A phenylalanine near the C-terminus of the target, an AIDA repeat-containing protein from Escherichia coli, provides the only aromatic ring in a site made of strands and serine- and glycine-rich loops. A 64-residue minibinder pairs its first and fifth strands with this site through backbone hydrogen bonds.

Target sequence: GNQYVHNGGTASDTVVNRDGWQLVNGGGLSGFTIVNQKGKLQVNAGGTATNVTLKQGGALVTSTAATVTGSNRLGNFAVENGKADGVVLESGGRLDVLEGHSAQKTRVDDGGTLAVSAGGKATGVTMTSGGALIADSGATVEGTNASGKFSID

Starting binder: GSIRVRVNVDEDDPDAIEERIFRPEDVPGGVLIVRIPLLFGWTAELVVTRTGDKYRLILRWLPN

A model of the two together, with the target as the first chain:
Amino acid sequence: GNQYVHNGGTASDTVVNRDGWQLVNGGGLSGFTIVNQKGKLQVNAGGTATNVTLKQGGALVTSTAATVTGSNRLGNFAVENGKADGVVLESGGRLDVLEGHSAQKTRVDDGGTLAVSAGGKATGVTMTSGGALIADSGATVEGTNASGKFSID
Amino acid sequence: GSIRVRVNVDEDDPDAIEERIFRPEDVPGGVLIVRIPLLFGWTAELVVTRTGDKYRLILRWLPN
Repeated sequence: GNQYVHNGGTASDTVVNRDGWQLVNGGGLSGFTIVNQKGKLQVNAGGTATNVTLKQGGALVTSTAATVTGSNRLGNFAVENGKADGVVLESGGRLDVLEGHSAQKTRVDDGGTLAVSAGGKATGVTMTSGGALIADSGATVEGTNASGKFSID
Repeated sequence: GSIRVRVNVDEDDPDAIEERIFRPEDVPGGVLIVRIPLLFGWTAELVVTRTGDKYRLILRWLPN
């Protein structure tokens, strides 16, 4: 189903199925959300989601101004304190890396988008077919795709 | 400012690198689309946009 966690609100043990979503706004807190295939978890700036389980084909939509921690199909991931580590983006998922913030080990598969602002940095990016990378002037990105290494600076 | 993009187009040859550098004069109409053919039927599509004094690159790996 669909769920909206407001500033000051809390949610626990949400299961987000196909075509459903959970949206966590600034000041909201969500725990133990499971995002199944074609479900979506969105965590806006200042929002917090912990113990997330992101299943293959689930969409995580967030930025480095949010706190999101949990596991995905590749292992543990975290977005906290302006740093993202191990995030998988697919099926409408998106990570915005803001100015002065960083991401490492981001995987961008079909339908996923990694966006890096001026002054943002992303390293260890893996891009596959159907993934998208957006880089503003002043962003730094290094990664690999099917044909080898790529970089933007 | 400028944006430099480097893409290896053949994973078996580390010197097979395509490079593009975009400057303000390269995007006079506000949008420029560049497609770089890669081996095995893939294309790197670069969409460069300019809004005021800021530039944005959108990079995708697409099948031909």

Every structure and every effect on binding described here is computed rather than measured. Each mutant is compared with the parent, the best design so far, which at first is the starting binder. All swaps are in the binder.

## Mutant 1: L59I

L59I is predicted to be harmless, and the parent stays. In strand 5, Leu59 rests against the target's Leu133 and Phe150. Isoleucine keeps the backbone hydrogen bond to Leu133 but leans on target Ile152 instead, apparently trading one hydrophobic contact for another.

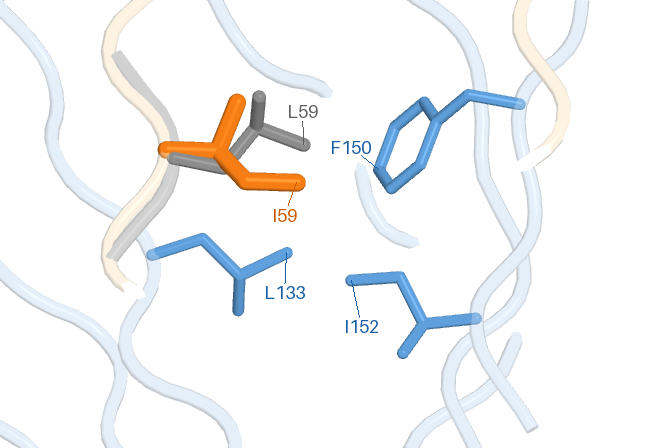
L59I, with the old side chain in gray, the new one in orange, and target Leu133, Phe150 and Ile152 in blue. Only one of the repeated predictions is pictured each time, with dashes for its possible hydrogen bonds; the description keeps to bonds found in a majority of the models.

## Mutant 2: I3N/R56F

I3N/R56F is predicted to be harmful and is dropped. In the parent, Ile3 of strand 1 touches target Ile152, while Arg56 of strand 5 lies on target Ile134 and forms a salt bridge with Asp136. The mutant cannot be placed reliably on the target. Losing either the hydrophobic side chain or the charge could be responsible.

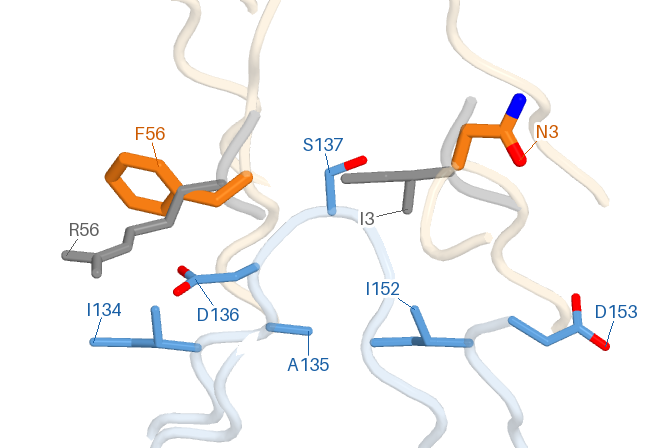
I3N/R56F, with target Ile134, Asp136 and Ile152.

## Mutant 3: N8Y

The prediction for N8Y is harmless, so the parent stands. Asn8, in strand 1, contacts target Gly148 and Lys149. Tyrosine gives up Gly148 but keeps both the packing and the backbone hydrogen bond with Lys149, which may be what counts here.

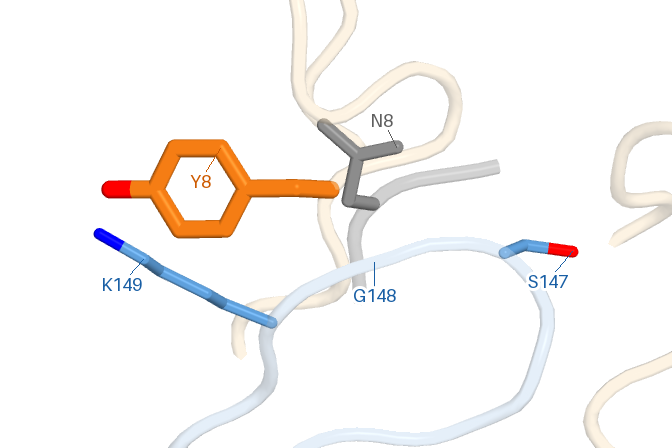
N8Y beside target Ser147, Gly148 and Lys149.

## Mutant 4: N8A

N8A is also predicted to be harmless and is not adopted. Alanine preserves the contacts with target Gly148 and Lys149, and binder Trp42 gains one with target Ala146. That small and large side chains fare alike suggests that position 8 works mainly through its backbone.

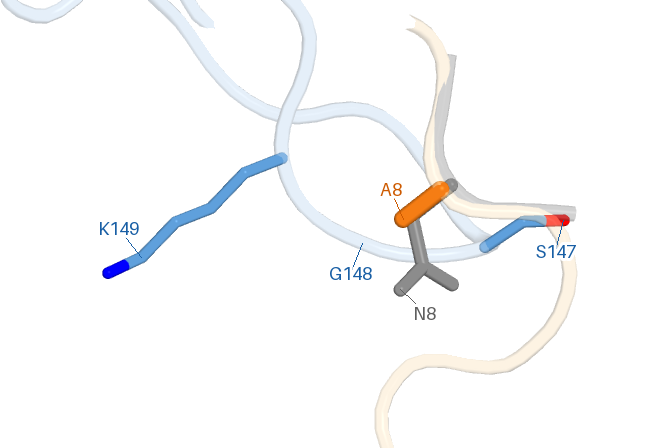
N8A beside target Ser147, Gly148 and Lys149.

## Mutant 5: I3K

I3K comes out as harmful in the prediction, so Ile3 stays. The isoleucine sits against target Ile152, whereas the lysine mutant yields no trustworthy model of the complex. A charged group probably suits this hydrophobic neighbor poorly, which hints that the polar I3N contributed to the earlier loss.

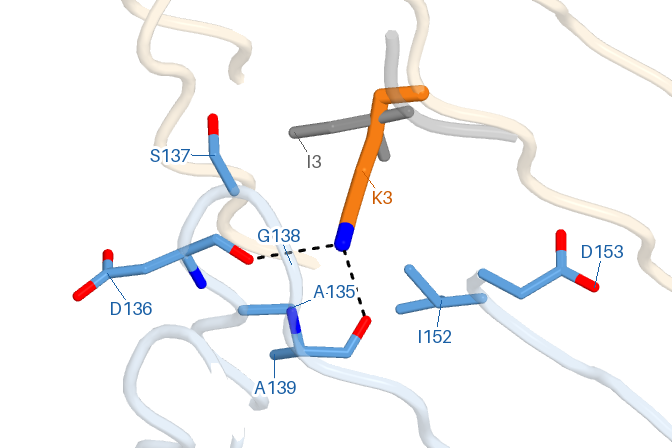
I3K, with target residues including Ser137, Ile152 and Asp153.

## Mutant 6: N8V/W42E

Together, N8V/W42E are predicted to be harmless, leaving the parent in place. Val8 holds target Gly148 and Lys149 as asparagine does. In strand 4, Trp42 lies against target Ser129, while Glu42 only grazes Ser129 and Ala146. The large ring seems dispensable, unless the swaps offset each other.

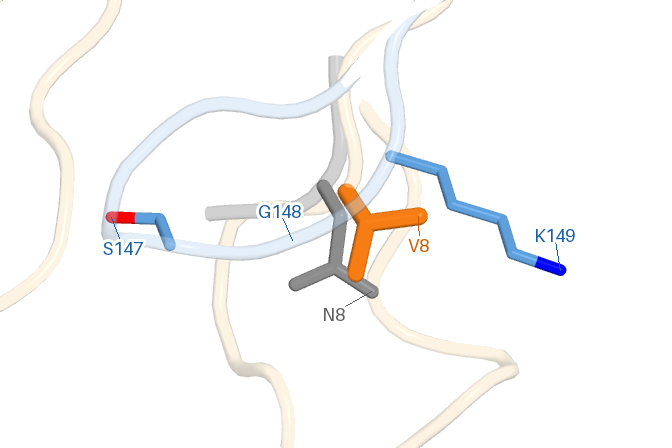
The N8V swap near target Ser147, Gly148 and Lys149.

## Mutant 7: I3L/D10H

I3L/D10H is predicted to be harmless and is not carried forward. Leu3 only brushes target Ile152 and Asp153, a looser fit than isoleucine's, and binder loop position 10 hardly reaches target Ser147 before or after. Since leucine is tolerated and lysine is not, hydrophobic character may matter more than exact shape at position 3.

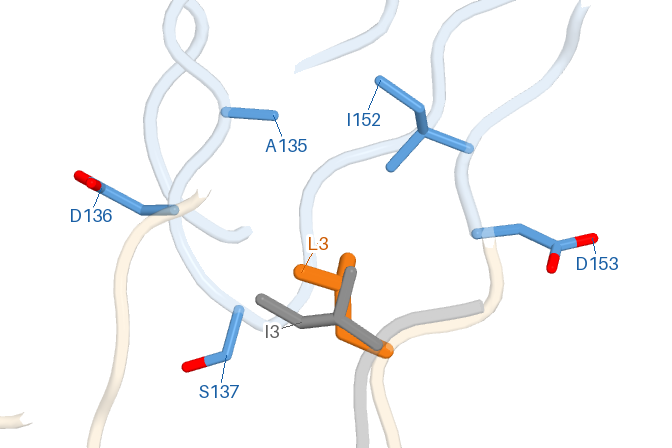
The I3L swap near target Ser137, Ile152 and Asp153.

## Mutant 8: E11I

With E11I the predicted effect is neutral, and the parent remains. Either side chain lets this loop position touch target Ser147 and share a backbone hydrogen bond with it, so the negative charge appears unimportant.

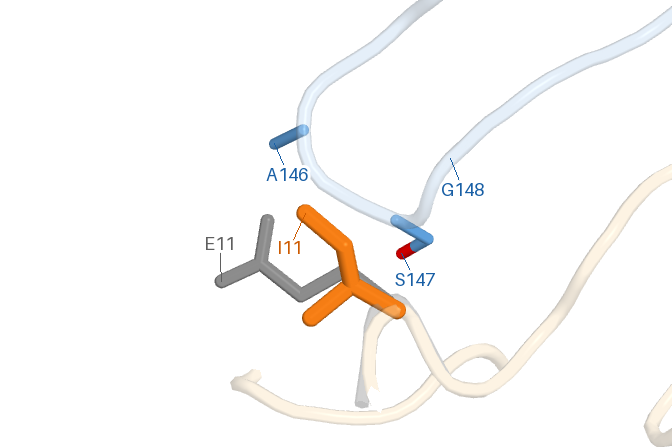
E11I next to target Ala146, Ser147 and Gly148.

## Mutant 9: Y55L

Y55L is predicted to be very helpful, and this mutant becomes the parent. Tyr55, in strand 5, presses on target Ser137 and hydrogen-bonds to it through the backbone. Leucine keeps the hydrogen bonds and sheds the packing. The bulky ring may fit awkwardly against this target loop, but the contacts alone do not explain so large a gain.

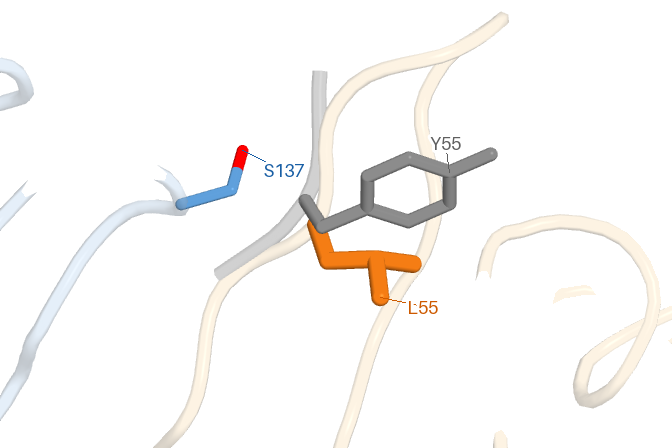
Y55L next to target Ser137.

## Mutant 10: R6T/N8W

R6T/N8W is predicted to be harmless, and neither swap is kept. In strand 1, Thr6 retains arginine's backbone pairing with target Ser151. Trp8 stays bonded to target Lys149 and touches Phe150 in place of Gly148. Elsewhere, binder Leu39 gains a backbone hydrogen bond to target Ser147 as binder Glu11 loses its own, so the changes may cancel.

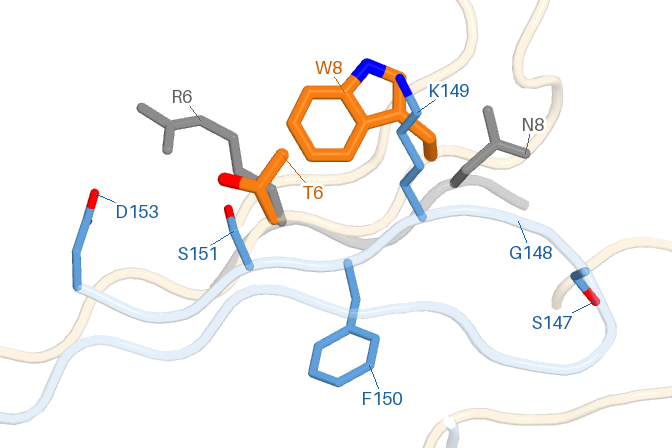
R6T/N8W along target Gly148, Lys149, Phe150 and Ser151.

## Mutant 11: G1L/R56E

The pair G1L/R56E is predicted to be harmful and is discarded. At the binder's N-terminus, Leu1 settles against target Ser137, which glycine scarcely reaches. Glu56 still lies on target Ile134, but replaces the salt bridge to Asp136 with two negative charges close together. Repulsion is the likely cause, although neither swap is tested alone.

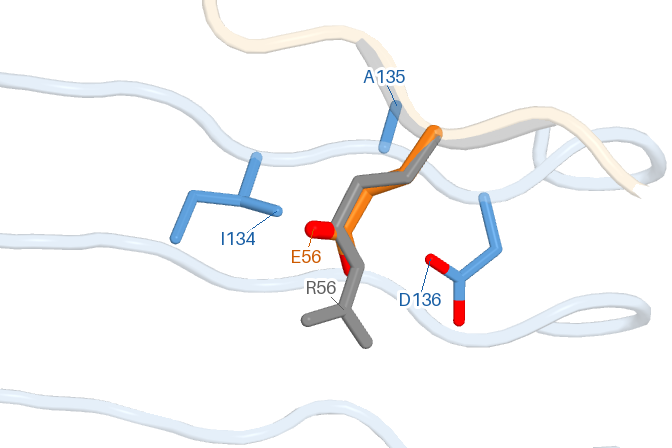
The R56E swap opposite target Ile134, Ala135 and Asp136.

## Mutant 12: S2Y

S2Y is harmless by prediction, and the parent is unchanged. Serine and tyrosine alike only skim target Ser137, Gly138 and Asp153 from this loop position, so the added ring seems to find no surface to cover.

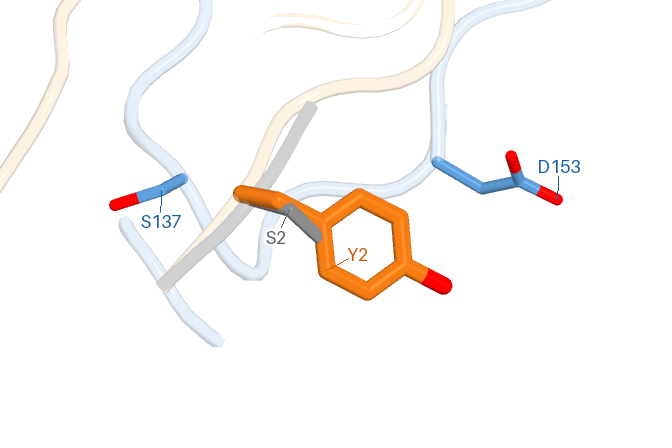
S2Y near target Ser137 and Asp153.

## Mutant 13: W61F

W61F is predicted to be helpful and joins Y55L in the parent. Trp61, in strand 5, contacts the target's loop residues Ser129, Asn145 and Ala146. Phenylalanine keeps Asn145 and exchanges the others for Met127 and Phe150. The smaller, wholly nonpolar ring probably fits against these hydrophobic side chains more readily than the indole does.

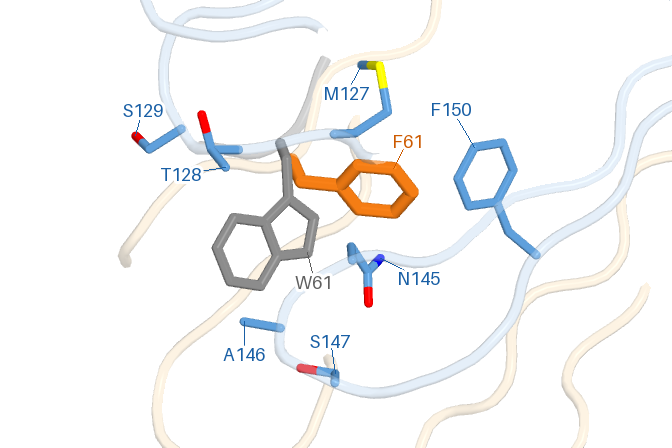
W61F among target Met127, Ser129, Asn145, Ala146 and Phe150.

## Mutant 14: S2N

S2N is predicted to make no real difference and is left out. Like serine, asparagine has only glancing contact with target Ser137, Gly138 and Asp153. Together with S2Y, this suggests that position 2 lies on the fringe of the interface.

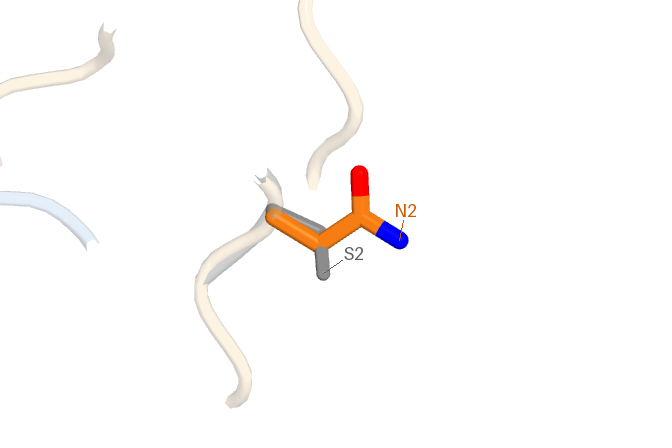
S2N, with no target residue close enough to be drawn.

## Mutant 15: R4H

The swap R4H is predicted to be harmless, and the parent keeps Arg4. This strand 1 arginine meets target Asp153 through packing, a salt bridge and a backbone hydrogen bond, and histidine retains only the last. The salt bridge seems to add little, perhaps because water competes for the charges.

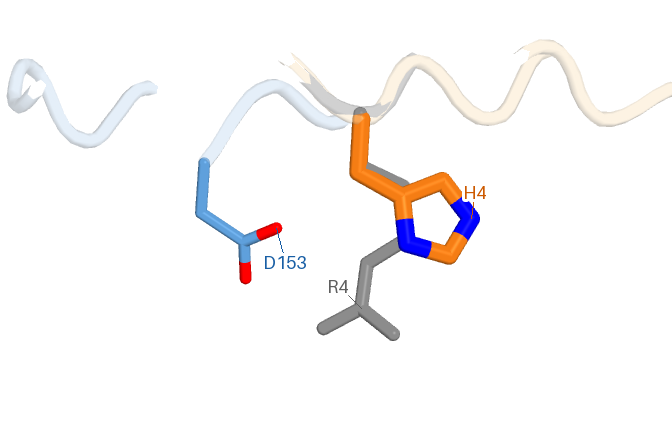
R4H opposite target Asp153.

## Mutant 16: F40V/W42E

F40V/W42E is predicted to be helpful, and both swaps enter the parent. The loop residue Phe40 has no stable contact with the target, whereas Val40 nestles against its Ala146 and Ser147. Glu42 gives up tryptophan's packing on target Ser129 and only brushes the surface. Binder Asn8 gains packing and hydrogen bonds with target Ser147 while losing its packing on Lys149, and binder Glu11 loses its backbone bond to Ser147.

Smaller side chains may let the binder close around this target loop. W42E brought no gain alongside N8V, which points toward valine, but no mutant isolates either swap.

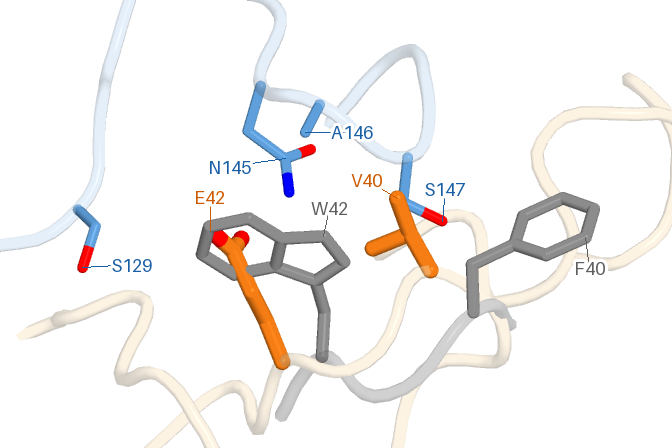
F40V/W42E beside target Ser129, Asn145, Ala146 and Ser147.

## Mutant 17: I58F

For I58F the prediction is harmless, and the parent holds. Both side chains reach from strand 5 to target Ile134. The larger ring finds no new partner, so isoleucine seems to supply enough hydrophobic surface.

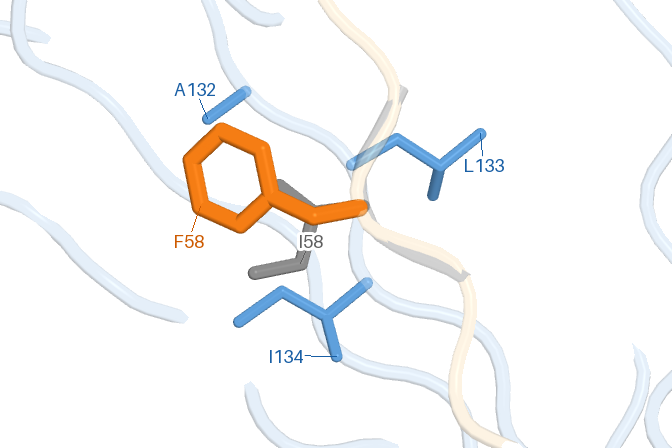
I58F opposite target Ala132, Leu133 and Ile134.

## Mutant 18: L55M

L55M is predicted to be harmless, and Leu55 is retained. Methionine makes the same backbone hydrogen bonds to target Ser137, again without packing on it. This fits the idea that the gain at position 55 comes from replacing tyrosine more than from anything unique to leucine.

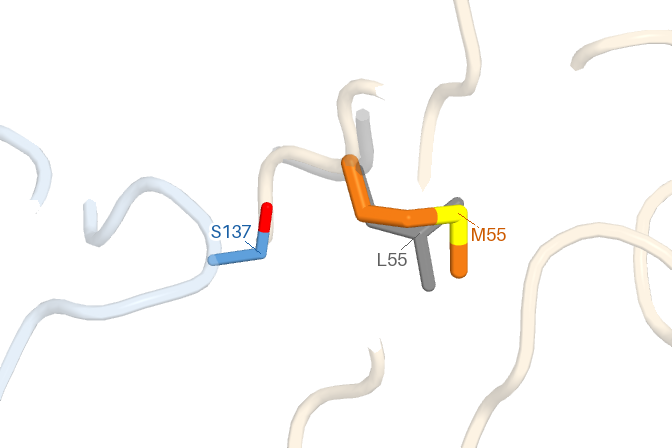
L55M next to target Ser137.

## Mutant 19: L62P

L62P is predicted to be harmless and is not taken up. Leucine and proline both have only marginal contact with target Ser129. Proline often disrupts strands, but this position lies past the part of strand 5 that pairs with the target, which may explain the tolerance.

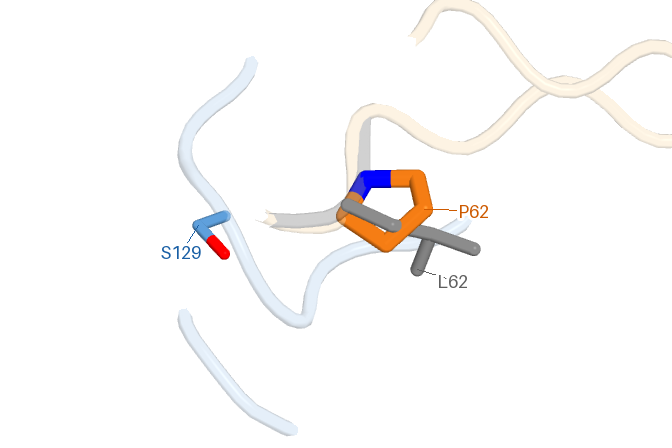
L62P near target Ser129.

## What the predictions favor

The best design is mutant 16, which carries F40V/W42E/Y55L/W61F. Its interface is modelled with confidence, and it is predicted to bind far better than the starting binder.

Its sequence: GSIRVRVNVDEDDPDAIEERIFRPEDVPGGVLIVRIPLLVGETAELVVTRTGDKLRLILRFLPN

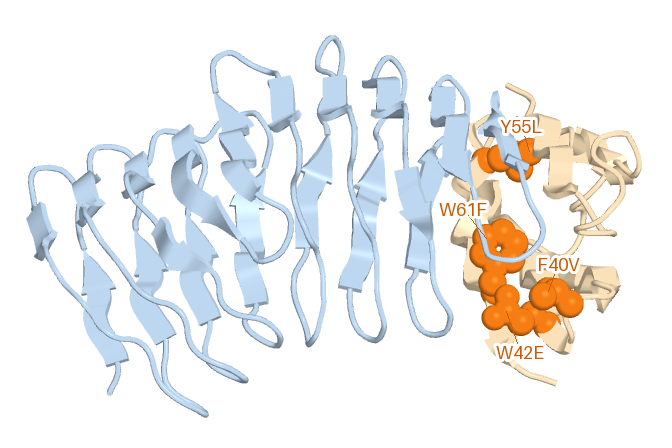
The whole final complex, with the target in pale blue, the binder in pale orange and the side chains of F40V/W42E/Y55L/W61F as orange spheres.

The predictions favor a binder held by backbone pairing along two strands. Binder positions 4, 6 and 8 bond to target Asp153, Ser151 and Lys149, and accept varied side chains. Binder positions 55, 57 and 59 bond to target Ser137, Ala135 and Leu133.

Along strand 5, the favored side chains are leucine or methionine at 55, arginine at 56 facing target Asp136, hydrophobic residues at 57 to 59, and phenylalanine at 61 against target Met127 and Phe150. Elsewhere, the predictions favor isoleucine or leucine at binder position 3, and Val40 together with Glu42 beside the target loop that holds Ala146 and Ser147.

They argue against lysine at binder position 3 and, less certainly, against asparagine there or the loss of the positive charge at 56. Extra bulk is no shortcut: added aromatic rings at 2, 8 and 58 bring no predicted gain, and both Tyr55 and Trp61 are better replaced by smaller hydrophobic side chains.